# A nanobody against the helix and strand of a GIY-YIG domain

A lysine projects from a helix of the target, with polar and acidic groups of the nanobody gathered around it. The target is a GIY-YIG domain-containing protein from candidate division MSBL1, possibly just one domain of it. All structures and binding changes described here come from computation, and no measurement has confirmed them.

Target sequence: MYYVYMLRLSDNSIYTGFTSDLEGRIKAHKSGRGSKYVKGRLPLKLVYVEKHKSRSEVMHRENQIKKWSKEKKEKLIQNQKPLKP

Starting nanobody: QVQLQESGGGLVQAGGSLRLSCAASGTISFILSDGWYRQAPGKQREWVAGIYRSGNTDYADFVKGRFTISRDNAKNTVFLQMNSLKPEDTAVYYCNRDGFTPDGRPLPWGKGTQVTVSS

Backbone model:
Amino acid sequence: MYYVYMLRLSDNSIYTGFTSDLEGRIKAHKSGRGSKYVKGRLPLKLVYVEKHKSRSEVMHRENQIKKWSKEKKEKLIQNQKPLKP
Amino acid sequence: QVQLQESGGGLVQAGGSLRLSCAASGTISFILSDGWYRQAPGKQREWVAGIYRSGNTDYADFVKGRFTISRDNAKNTVFLQMNSLKPEDTAVYYCNRDGFTPDGRPLPWGKGTQVTVSS
């Protein structure tokens, strides 16, 4: 299982990433062992998660989202459906 | 409506201990982790400790083994045991969850609980 996720950072920006290990990745970001960009803008809040079955699907989706304006990302966050376990 | 209620704060001398509790109520559609945060006057809120769905824990470097996060799943309660407290630990402590309410929104912050450590 693969995930696209978004973090709300301390400067109110949105960071988008993907991972096969959501827990491990968020743990790394919170402790400052993830991206330098995120480390410089802690604390973070997890604001969006999306599940994908394949690595190619999640990589394609992340590449789409990275091209989006902040406004479009905010609309996605606002309209998201509950994530099932 | 999901709510988080922090308790257990107070005034304690340096070197002392406190145990904070966070009771959660309401329905959650997804939870990745529970965490403790703190905010001193005039400073940004900072992450202190986390406990994840797997049971794995992690801590900010500034607590250096002095704090322990734990969870009682039966009571839907998260704890922070704080030992060897220092004056610089003085802050309002908040619990929060990486998770989403049934309508897809991140959980809001509560009022927190004040911890004051005197020298």

Numbering runs sequentially along each chain, without an antibody scheme. The lysine is target K30, and the site extends from its helix to the strand K45–V49 and the tail around Q80–L83. Each step alters the running best, initially the starting nanobody.

## CDR3 along the strand and tail

Step 1 swaps P102→D in CDR3, where the proline only grazes target P82. Per the model, binding falls sharply, and the proline stays. The variant has no reliable placement on the target, a loss that so light a contact does not explain.

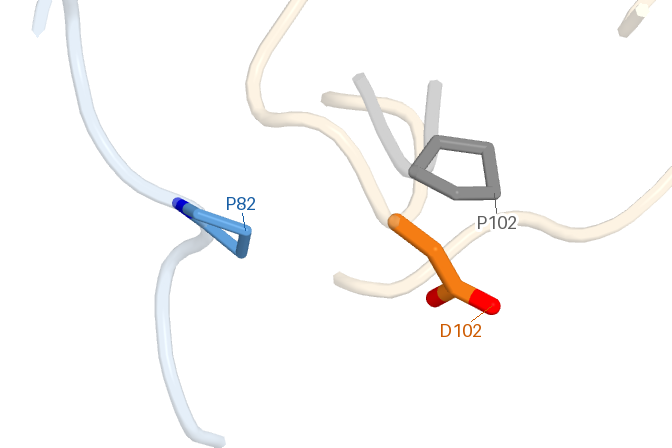
P102→D beside target P82, with the old side chain gray, the new one orange and target residues blue. Only one of the repeated predictions is pictured each time, with dashes for its possible hydrogen bonds; the text follows the consensus of the predictions, so the two can differ.

Step 2 is D98→L. The CDR3 aspartate forms a salt bridge with target K30 and rests against L46. Of the two designs, the running best is the better predicted binder by far. The variant finds no convincing fit, probably because leucine offers the lysine no countercharge.

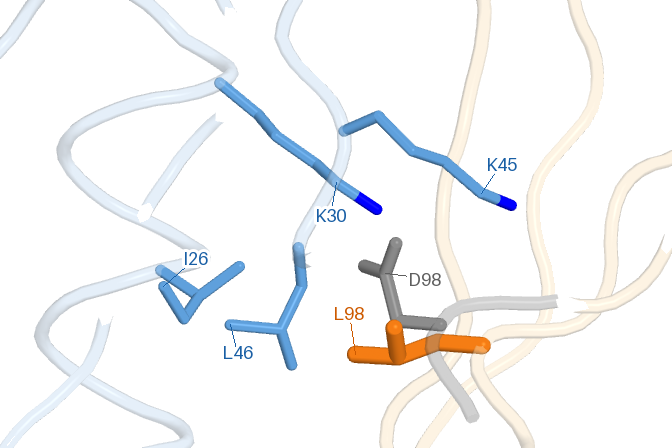
D98→L, laid onto the earlier pose, with target I26, K30, K45 and L46.

Step 3, F100→A, removes a CDR3 ring that lies across target L46, V47, Y48, V49 and Q80. With alanine, the nanobody is expected to bind much more loosely. Its position becomes uncertain, suggesting that a methyl group cannot cover this broad, largely nonpolar patch.

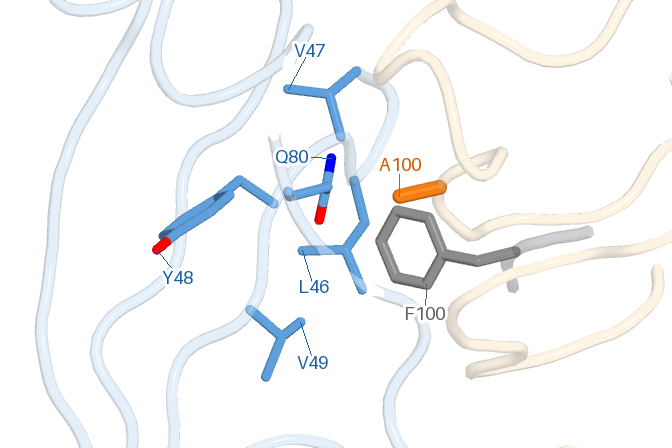
F100→A with target L46–V49 and Q80.

## Charged partners around the helix

Step 4 swaps D58→T in CDR2. The aspartate leans on target K27 and pairs with R33. The modelled result is no real gain or loss, so D58 stays. Threonine keeps the K27 contact without the salt bridge, which may be worth little because water competes for charges at the rim of an interface.

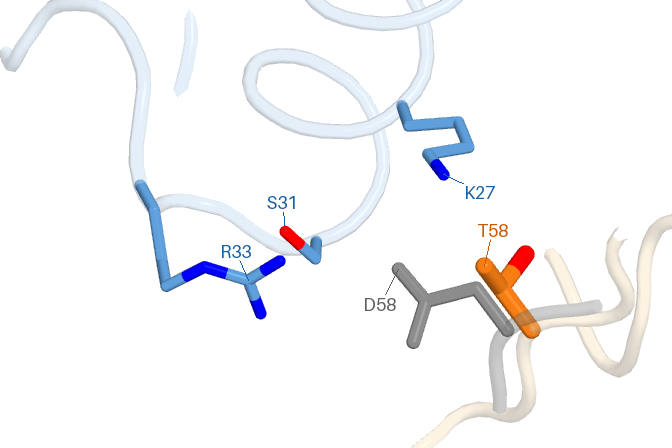
D58→T with target K27, S31 and R33.

Step 5, D98→Y, returns to the aspartate that meets target K30 and L46. Under this swap, the predicted interface becomes much weaker, and no dependable pose emerges. Tyrosine can form hydrogen bonds, but like leucine it is uncharged and larger than aspartate. The spot appears to call for a small anion.

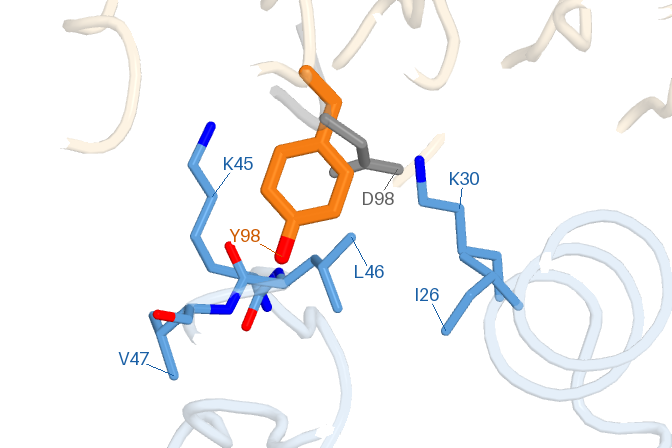
D98→Y, laid onto the earlier pose, with target K30 and neighbors I26 and K45–V47.

## CDR1 and the neighboring loops

Step 6 combines L32→K in CDR1 with N56→P in CDR2. The leucine nestles against target L22, E23 and I26, while the asparagine brushes E23 and K27. Computed binding drops steeply, leaving the variant without a settled position. Lysine may bury a charge against nonpolar side chains, or proline may distort CDR2; the paired swaps cannot be judged separately.

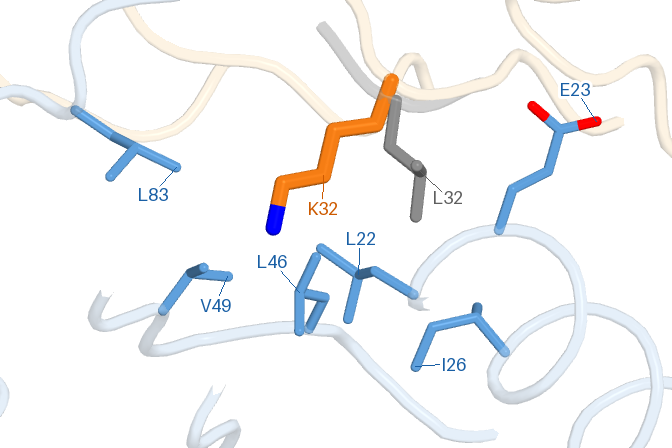
L32→K, laid onto the earlier pose, with target residues including L22, E23 and I26.

Step 7 is F30→I, replacing a CDR1 ring that touches target L83. Between this variant and the running best, the prediction strongly favors the running best. The variant cannot be placed with confidence. Isoleucine is hydrophobic too, but being short and branched near the backbone, it may lack the reach.

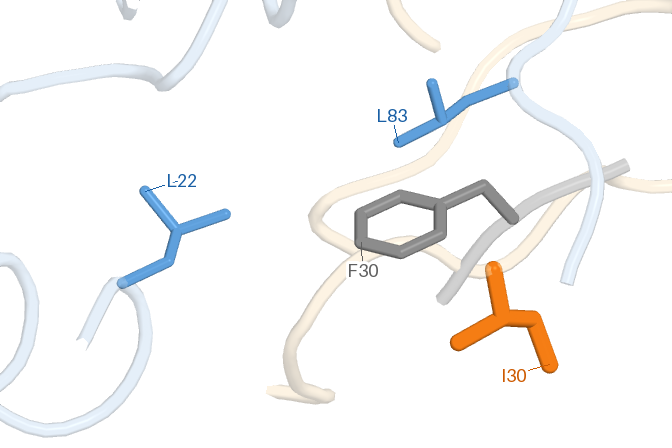
F30→I with target L22 and L83.

Step 8, F100→I, revisits the ring spanning target L46–V49 and Q80. The altered nanobody is predicted to hold the target far more loosely and has no trustworthy pose. Taken with alanine, this suggests that the patch needs the breadth of a flat ring as well as nonpolar character.

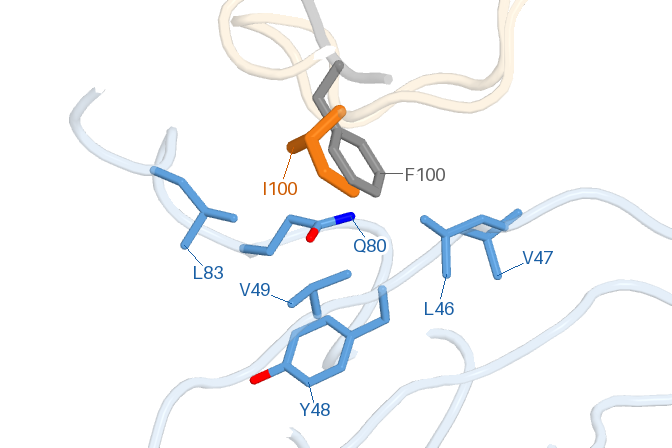
F100→I with target L46–V49, Q80 and L83.

Step 9 swaps Y52→H in CDR2, where tyrosine lies against target E23 and K27. The variant is dropped, since its modelled binding is far worse. No clear arrangement is found. Histidine's smaller, more polar ring probably covers the hydrocarbon stems of those side chains less well.

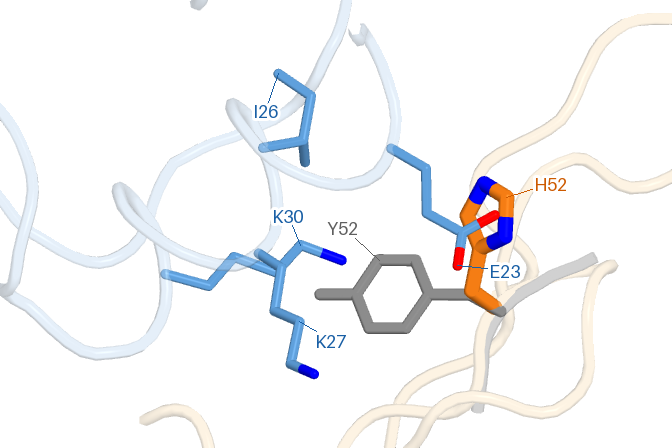
Y52→H, laid onto the earlier pose, with target E23, I26, K27 and K30.

Step 10 is L32→I, at the leucine touching target L22, E23 and I26. The interface is predicted to become stronger, and this variant becomes the running best. I32 keeps L22 and E23 but leaves I26. Meanwhile, binder F30 gains contact with target L22, and binder S33 loses its hydrogen bond to target K30. Moving the branch while staying nonpolar may let CDR1 seat more snugly against the start of the helix.

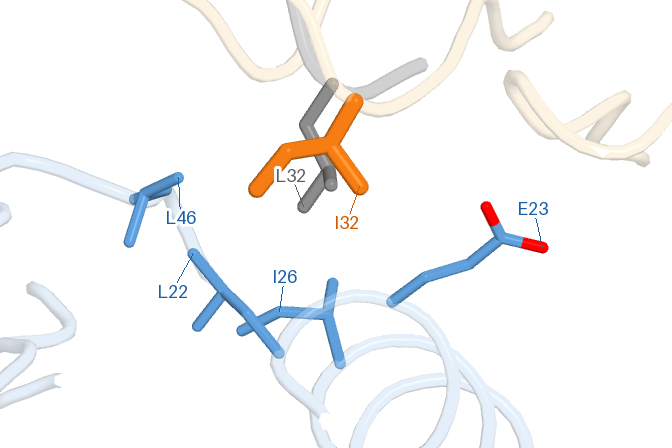
L32→I with target L22, E23, I26 and L46.

Step 11 repeats Y52→H with I32 in place, again replacing the ring against target E23 and K27. Relative to the running best, calculated binding moves far downward, and the pose is again unresolved. The apparent need for the larger ring survives the change in CDR1.

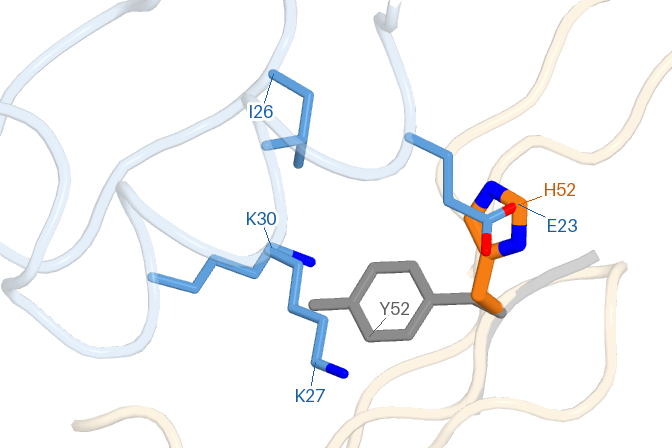
Y52→H in the I32 design, laid onto the earlier pose, with target E23, I26, K27 and K30.

Step 12, F30→M, replaces a ring that now touches both target L22 and L83. Neither design is clearly the better predicted binder, so F30 stays. Methionine keeps L83 but gives up L22. Binder I32 loses target E23, while binder S33 regains its bond to target K30. A long, flexible chain may supply reach that isoleucine lacked at position 30, although that swap was made in the L32 design.

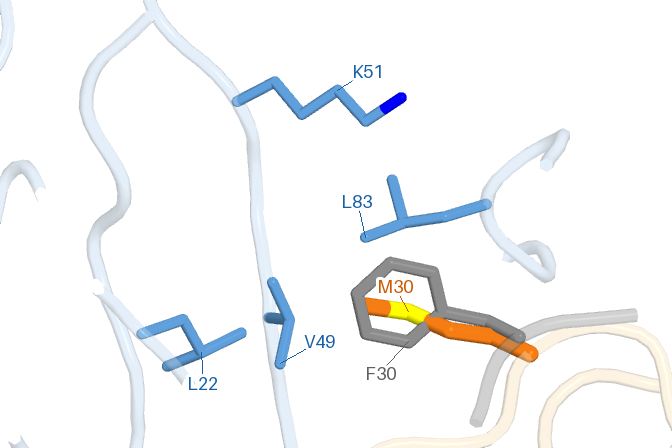
F30→M with target L22, V49, K51 and L83.

## CDR3 and the edges of the site

Step 13 pairs D98→F with F100→W. The aspartate meets target K30 and L46, and the phenylalanine covers L46–V49 and Q80. With both swaps, the nanobody is expected to bind far more loosely, and no credible complex forms in the model. Losing the charge at 98 could suffice, given the earlier swaps there, so tryptophan's own effect remains unknown.

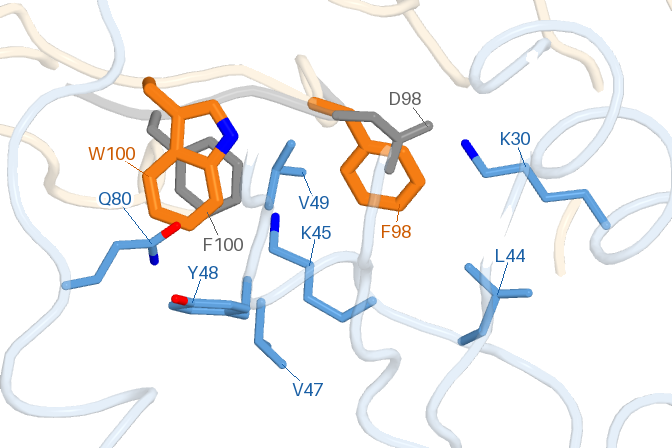
D98→F and F100→W, laid onto the earlier pose, with target residues including K30, V47–V49 and Q80.

Step 14 combines N56→S with P102→E. The asparagine skims target E23 and K27, and the proline skims P82. This variant is a keeper, with better predicted binding, and both swaps join I32 in the running best. S56 forms a hydrogen bond with target K27, binder S33 recovers its bond to target K30, and E102 still only grazes P82. The added bonds offer a plausible reason, but neither swap can be credited alone. Given step 1, the result also shows that an acid at 102 is not always harmful in the model.

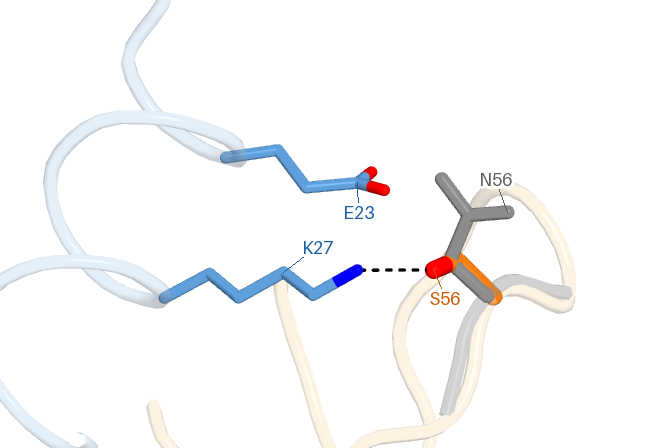
N56→S with target E23 and K27.

Step 15 swaps L107→R in CDR3. In the running best, this leucine hydrogen-bonds to target K45 through its backbone. The modelled interface becomes much weaker, with no secure placement. Arginine has the same backbone groups, so the side chain is the likely cause, perhaps by bringing positive charge near the lysine.

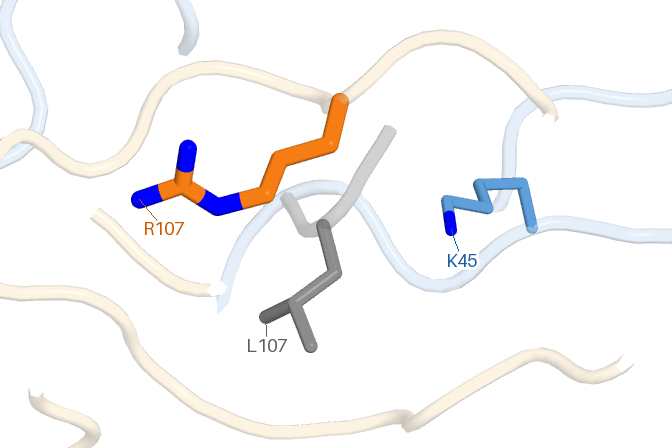
L107→R, laid onto the earlier pose, with target K45.

Step 16 is G104→A, at a CDR3 glycine whose backbone hydrogen-bonds to target Q80. Per the model, binding moves neither up nor down appreciably, and glycine stays. Alanine preserves the bond and adds contact with target Q80, K81 and P82. There seems to be room for a methyl group, but extra contact need not bring extra stability.

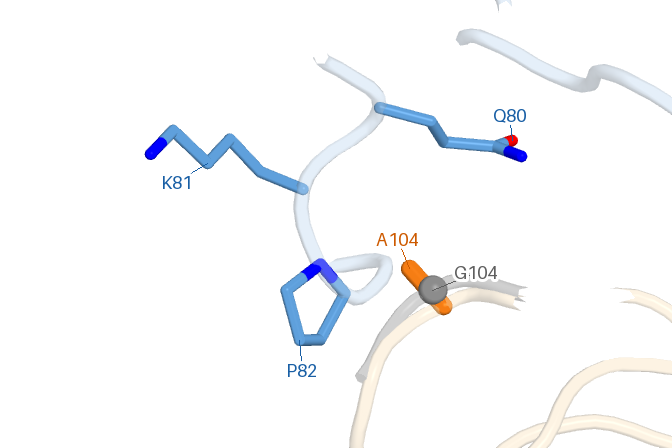
G104→A with target Q80, K81 and P82.

Step 17, L107→F, again replaces the leucine whose backbone bonds to target K45. Of the two designs, the variant is the better predicted binder, and it becomes the running best. F107 makes the same backbone bond, so its contacts do not explain the gain. An uncharged ring might support the shape of CDR3 better than leucine or arginine.

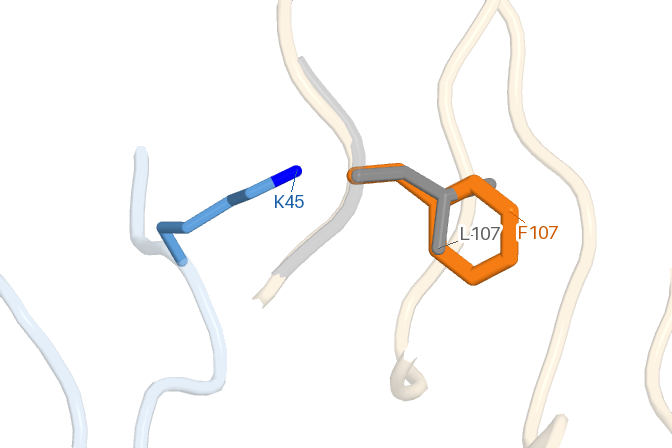
L107→F with target K45.

## The assembled interface

The best design overall carries L32→I, N56→S, P102→E and L107→F. Its predicted binding is far better than that of the start, and its interface is modelled with confidence.

Final nanobody: QVQLQESGGGLVQAGGSLRLSCAASGTISFIISDGWYRQAPGKQREWVAGIYRSGSTDYADFVKGRFTISRDNAKNTVFLQMNSLKPEDTAVYYCNRDGFTEDGRPFPWGKGTQVTVSS

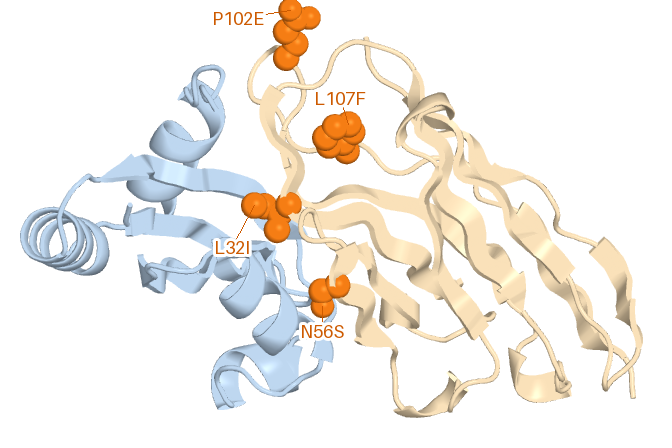
The final complex, with the target pale blue, the binder pale orange and side chains that differ from the start as orange spheres.

## What this target wants

The predictions favor a small acid at binder position 98 facing target K30, and phenylalanine at 100 across the L46–V49 strand. Along the helix, they favor tyrosine at 52 against target E23 and K27, and nonpolar isoleucine at 32 against L22 and E23. Position 30 needs a hydrophobic side chain that reaches target L83, with phenylalanine and methionine about equal.

At the edges, the predictions favor phenylalanine at 107, and serine at 56 together with glutamate at 102. Threonine at 58 and alanine at 104 make little difference. Binder S33, Y37, S54, N96 and R105 add hydrogen bonds in the final model, but their importance is untested.

The swaps to avoid, on these predictions, are bulky uncharged residues at 98, alanine or isoleucine at 100, histidine at 52, isoleucine at 30, aspartate at 102, arginine at 107, and lysine at 32 combined with proline at 56.